The target is 6,7-dimethyl-8-ribityllumazine synthase from Moraxella.

Target sequence: MRIGIAVGRFNGFLVESLVEGALDALLRHGVLGENITVVRVPGAFELPLTTKRMAATGNYDAIVVLGAIIRGATPHFDIVASESAKGLSHVALHHDIPVINGILTTENIEQTIERAGTKAGNKGYEAAMTAIEMVSVLKAL

Starting binder: MEIKIHEYRGYTITIEFDPENELGAKFFVIVSKDGKLAMKYVFAEDAPEDEALAVGKRLVYRLLR

Predicted starting complex, target first:
């Protein structure tokens, strides 16, 4: 299966851990590295447009979207969180492919580290697992 | 077009700057082994070469697992 990863680099080192978790999940479950494309953009607000462009290519069976939106560290927190989630939902429904929202939306950096640092809490790993499952679910319909 | 090539732990990390038009630039970090694509990472904006190389090395680390 062909997987796109769209990642916003704002809050960068935390987001790199999400990308590593997603890659770990994909590679462990037999997705070939040659079928994985990572696209890095400035921040979470840019992710809906990037994801739309990736979906429109027809090159991906699913898109995993990663980023961190942290209250107090992300300017315009409420707007960024709401518009990112709405935009990703629109892309998924319009292009009829799984778009997995793996963006962390948290109250502080400590919560984000917990969700980005361990296999039990790594949102990137969880999002990639959901993407694999959704590709299989949609193929069975 | 500018191309920088590095060898790292049995993989080739190729950093390509390939402007599509006069208004912008794209950086590609392409990890390959034995002439075959292993993974691709796209920067939507300019990045320092040392940052791009660091990304390539992290991709290689993940592939080696």
């Amino acid at each position: 299966m062909r997987i796109g990863i769209a990642v916003g680099r704002f809050n960068g080192f935390l987001v790199e851990s999400l990308v590593e978790g997603a890659l770990d999940a994909l590679l462990r479950h037999g997705v070939l590295g040659e079928n994985i494309t990572v696209v890095r953009v400035p921040g979470a607000f840019e992710l809906p447009l990037t994801t739309k462009r990736m979906a429109a290519t027809g090159n991906y069976d699913a898109i995993v979207v990663l980023g961190a939106i942290i209250r107090g560290a992300t300017p315009h927190f409420d707007i960024v969180a709401s518009e990112s989630a709405k935009g990703l939902s629109h892309v998924a429904l319009h292009h009829d492919i799984p778009v997995i929202n793996g963006i962390l939306t948290t109250e502080n950096i400590e919560q984000t580290i917990e969700r980005a640092g361990t296999k039990a809490g790594n949102k990137g790993y969880e999002a990639a697992m959901t993407a694999i499952e959704m590709v299989s679910v949609l193929k069975a319909l | 077009m500018e191309i920088k090539i590095h060898e790292y732990r049995g993989y080739t990390i190729t950093i390509e700057f390939d402007p599509e038009n006069e208004l912008g630039a794209k950086f590609f970090v392409i990890v390959s082994k034995d002439g075959k694509l292993a993974m691709k990472y796209v920067f939507a904006e300019d990045a320092p070469e040392d940052e791009a190389l660091a990304v390539g090395k992290r991709l290689v680390y993940r592939l080696l697992r």

All structures and binding outcomes here are computed predictions, with no experimental measurements behind them.

## Design 1

In the starting binder, Y41 rests against target V38 and R40, while R62 forms a salt bridge with target E20 and touches L23 and L27. What follows from Y to M at position 41 with R to Y at position 62?

Prediction: Binding is reduced, and no reliable complex emerges. Losing either the ring's packing or the salt bridge could be responsible. The starting binder remains the current lead.

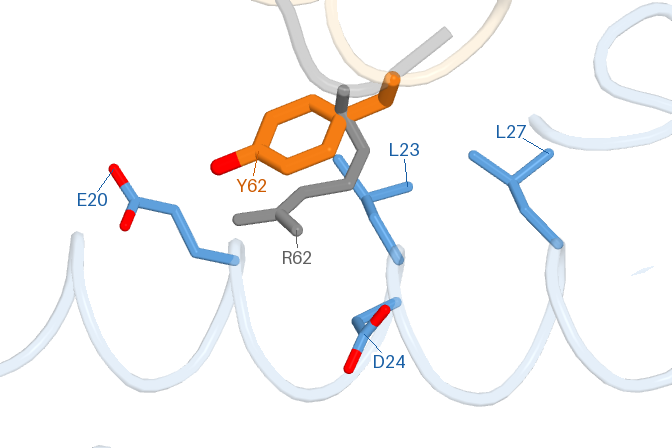
R to Y at position 62 near target E20, L23 and L27, with the old side chain gray, the new orange and target residues blue. Only one of the repeated predictions is pictured each time, with dashes for its possible hydrogen bonds; only those that persist from model to model count as bonds in the text.

## Design 2

Binder L59, in the helix, only grazes target L23. What does L to F at position 59 do?

Prediction: The effect is negative, and the binder's placement is uncertain. A rigid ring may not fit here.

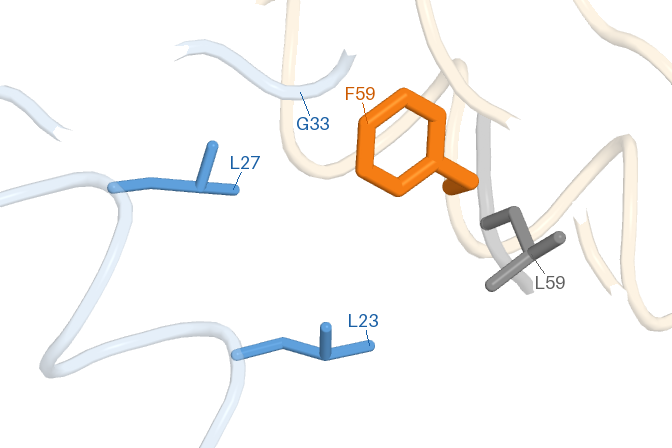
L to F at position 59, beside target L23, L27 and G33.

## Design 3

Binder F43 lies against target R40, while A44 hydrogen-bonds to that residue's backbone and touches target V41. What about F to Q at position 43 with A to E at position 44?

Prediction: Modelled affinity falls sharply, leaving no dependable binding mode. Both substitutions make nonpolar contacts polar, and either could be costly.

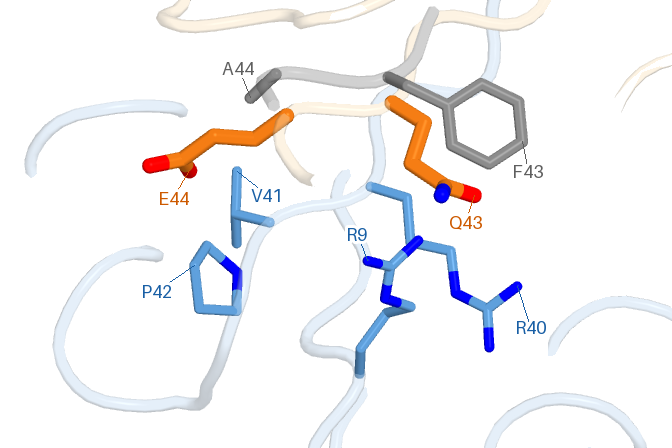
F to Q at position 43 and A to E at position 44, near target R9, R40 and V41.

## Design 4

Binder V29 has no stable target contact, whereas M39 nestles against target L23, L27 and G33. How does V to I at position 29 fare alongside M to L at position 39?

Prediction: Binding is reduced, with no well-defined complex. Branched leucine may fit less well than flexible methionine, or isoleucine may disturb the binder's fold.

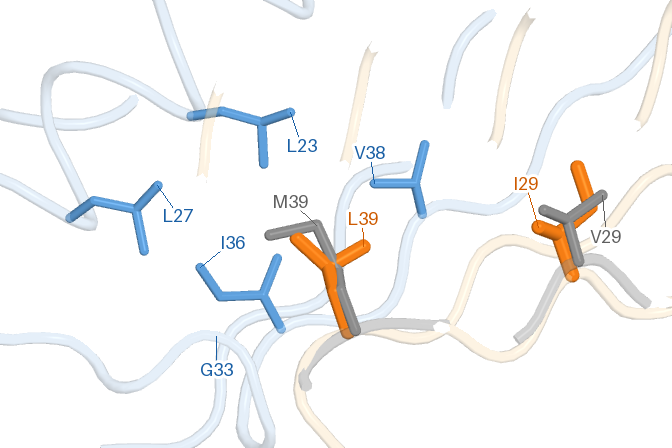
V to I at position 29 and M to L at position 39, with target L23, L27 and G33.

## Design 5

Binder K40 pairs its backbone with target V38. What happens with K to W at position 40?

Prediction: The effect is strongly negative, and the binder cannot be placed reliably. Tryptophan's bulk may keep the strands from pairing.

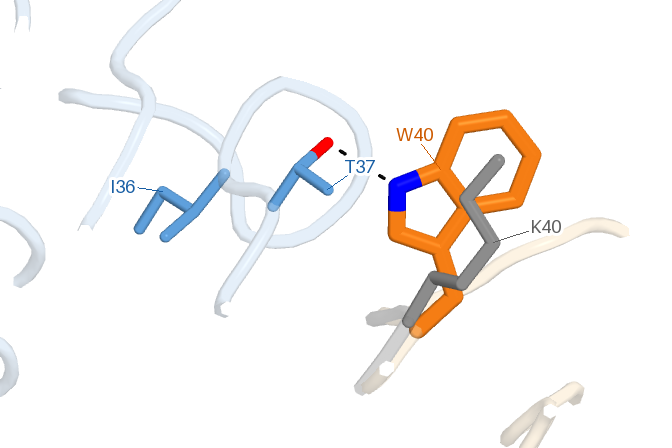
K to W at position 40, beside target I36 and T37.

## Design 6

Binder Y41 covers target V38 and R40. What does Y to K at position 41 do?

Prediction: Binding is greatly reduced, without a convincing bound arrangement. Lysine probably gives up aromatic packing while bringing a repelling positive charge near target R40.

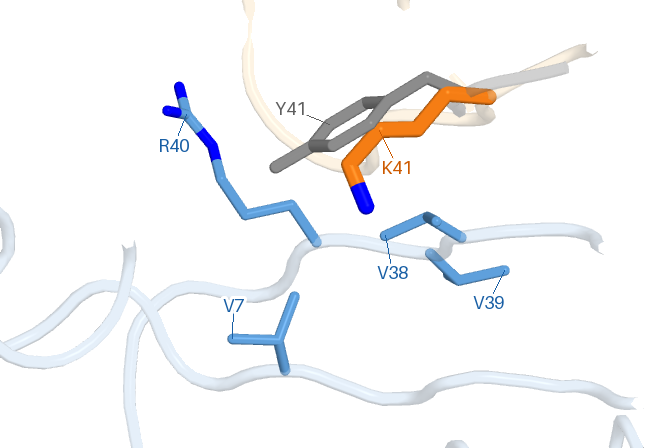
Y to K at position 41, overlaid on the earlier design's pose, near target V38 and R40.

## Design 7

Binder R62 pairs with the charge of target E20 and leans on L23 and L27. What comes of R to I at position 62?

Prediction: Binding is improved, making this the current lead. I62 sits against target E20 and L23, without the salt bridge. This partly nonpolar helix surface may suit a compact, uncharged side chain better than arginine.

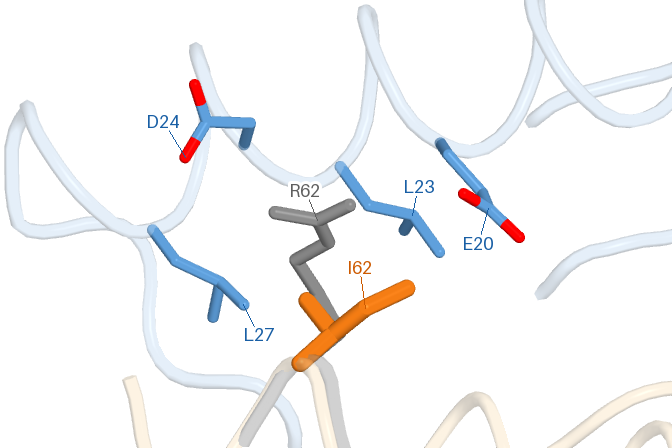
R to I at position 62, facing target E20, L23 and L27.

## Design 8

Binder V42 makes backbone hydrogen bonds with target V38 and R40 and touches V39. Binder A44 bonds to target R40 and touches V41. What about V to L at position 42 with A to M at position 44?

Prediction: Computed affinity rises, and both substitutions join the current lead. The backbone bonds persist, and M44 spreads across target V39, R40 and V41. Binder E22 now reaches target T57, and binder L23 meets target R53 and M54, though binder E45 loses a salt bridge to target R40. Longer nonpolar side chains probably fill the interface better, but neither can be credited alone.

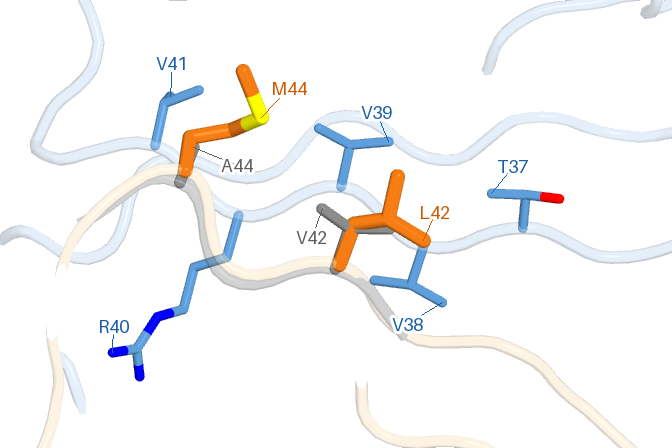
V to L at position 42 and A to M at position 44, along target T37 through V41.

## Design 9

Binder R58 forms a salt bridge with target E16. Does R to K at position 58 matter?

Prediction: Binding is essentially unchanged. K58 keeps the bridge and touches target E20, suggesting that either positive side chain serves. The current lead retains arginine.

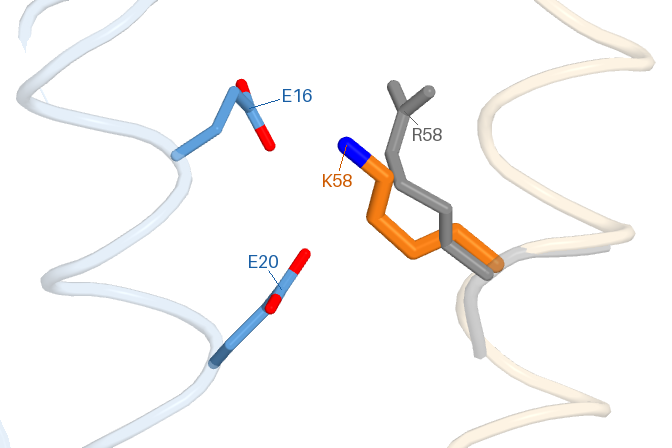
R to K at position 58, near target E16 and E20.

## Design 10

Binder L42 rests on target V39 between backbone bonds to V38 and R40. How does L to E at position 42 fare?

Prediction: Expected affinity falls steeply. E42 keeps those bonds and touches target T37 and V39, but binder E22 and L23 lose their packing against target R53, M54 and T57. Partly burying a charge beside valine is probably costly.

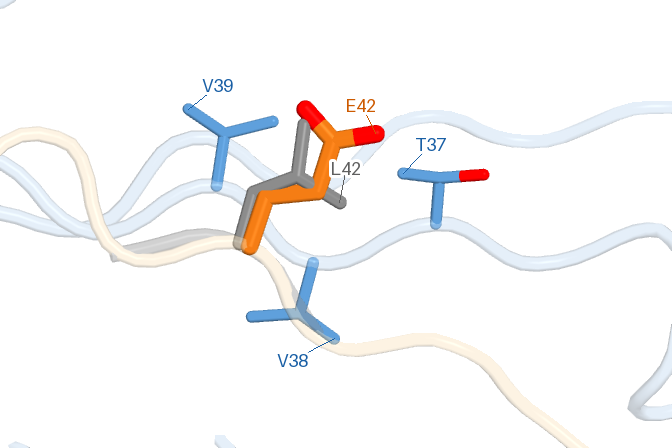
L to E at position 42, beside target T37, V38 and V39.

## Design 11

Binder F27, on the third strand, makes no lasting contact with the target. What does F to V at position 27 do?

Prediction: The effect is strongly positive, and this becomes the current lead. V27 has no lasting target contact either, so contacts do not explain the gain. An adjustment within the binder's fold is one possibility.

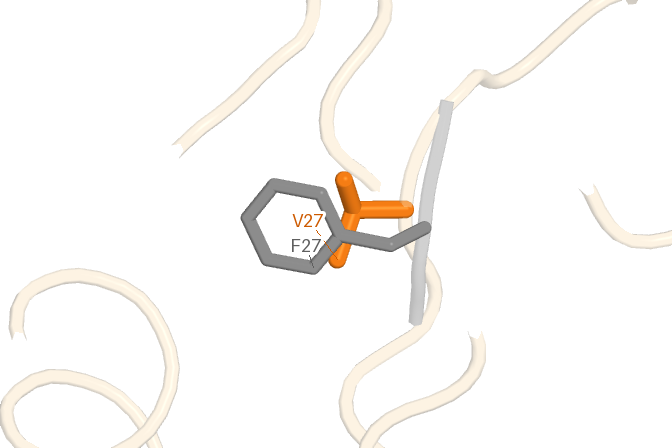
F to V at position 27, with no target residue close enough to draw.

## Design 12

Binder M39 sits against target L23, L27 and G33. What follows from M to N at position 39?

Prediction: Binding is severely reduced, and the complex is poorly defined. Short, polar asparagine seems ill suited to covering two leucines.

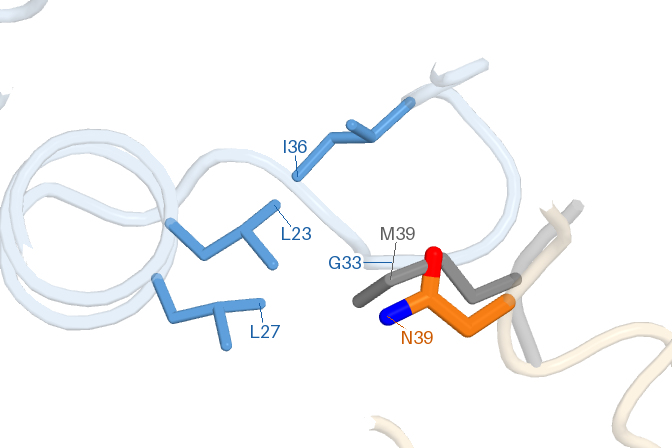
M to N at position 39, overlaid on the earlier design's pose, near target L23, L27 and G33.

## Design 13

Binder I62 touches target E20 and L23. What happens with I to A at position 62?

Prediction: Binding is about unchanged, and the current lead keeps isoleucine. A62 still meets target L23, and binder M39 gains contact with target I36. The earlier gain here may therefore owe more to removing arginine than to isoleucine's packing.

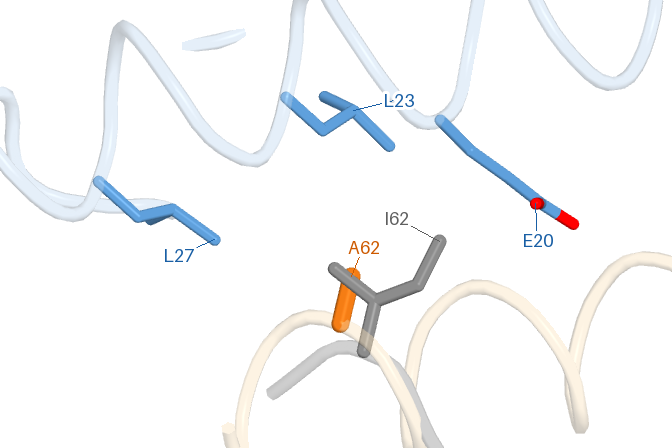
I to A at position 62, facing target E20, L23 and L27.

## Design 14

Binder Y41 lies across target V38 and R40, while binder L63 just brushes target L27. What about Y to M at position 41 with L to A at position 63?

Prediction: Modelled affinity falls markedly, with no reliable placement. Every design lacking Y41 has suffered, which hints that its ring matters, although trimming L63 could also loosen the binder's helix.

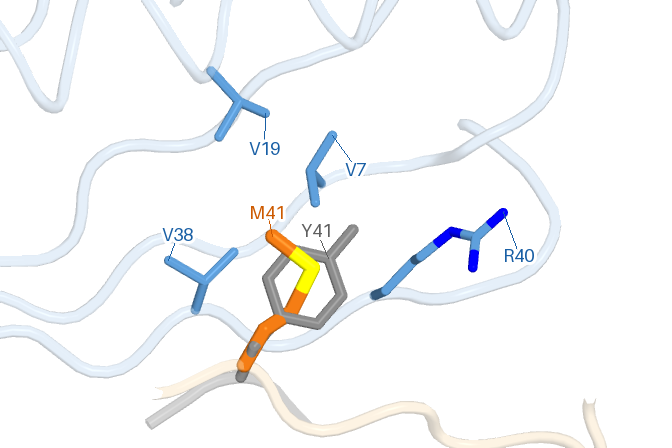
Y to M at position 41, near target V7, V38 and R40.

## Design 15

Binder F43 leans on target R40. What comes of F to E at position 43?

Prediction: The effect is strongly negative. E43 still touches target R40 and forms a salt bridge with R9, and binder Y41 gains a hydrogen bond to target R40. However, binder E22 and L23 lose their packing. The new polar contacts apparently cannot replace the ring.

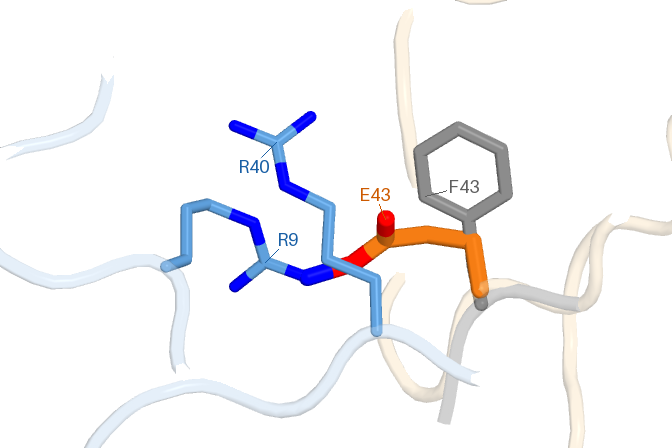
F to E at position 43, beside target R9 and R40.

## Design 16

Binder G24, in a loop, has no consistent target contact. How does G to Q at position 24 fare?

Prediction: Binding is greatly reduced. Q24 gains no stable contact, and neighbouring E22 and L23 lose their packing against target R53, M54 and T57. Glycine may allow a backbone turn that glutamine resists.

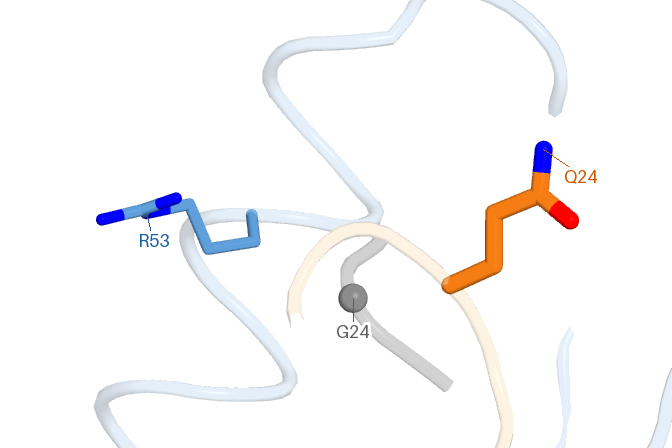
G to Q at position 24, near target R53.

## Design 17

Binder L23 touches target R53 and M54 and makes a backbone hydrogen bond to R53. What does L to F at position 23 do?

Prediction: Computed affinity falls. F23 contacts target R53, M54 and T57, but the hydrogen bond disappears and binder E22 loses its contact with T57. The larger ring may displace the loop.

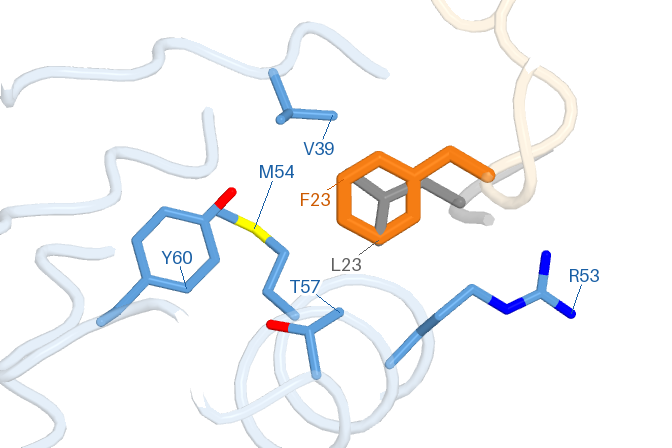
L to F at binder position 23, among target R53, M54 and T57.

## What does this target want from a binder?

Design 11 is the best overall, with predicted binding far above the start. It carries F to V at position 27, V to L at position 42, A to M at position 44 and R to I at position 62.

Final binder: MEIKIHEYRGYTITIEFDPENELGAKVFVIVSKDGKLAMKYLFMEDAPEDEALAVGKRLVYILLR

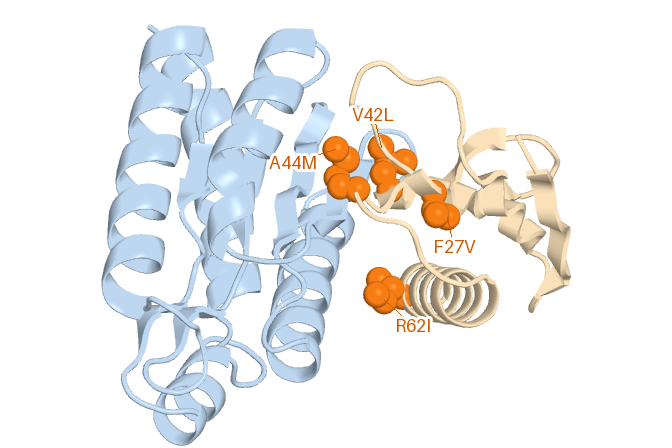
The final complex, with the target pale blue, the binder pale orange and side chains that differ from the start as orange spheres.

The predictions favor a binder whose residues 38 to 44 pair backbones with target E34, V38 and R40. Along this stretch they prefer methionine at 39, aromatic rings at 41 and 43, and leucine at 42 together with methionine at 44. Around it, binder E45, E51 and R58 form salt bridges with target R9, R40 and E20, respectively.

They also favor binder L23 and G24 in the loop facing target R53, M54 and T57, isoleucine or alanine at 62, and valine over phenylalanine at 27, away from the interface. They argue against extra bulk at binder positions 23, 40 and 59, and against swapping the packing side chains at 39 and 41 to 43 for charged or small polar ones, even when a new salt bridge results.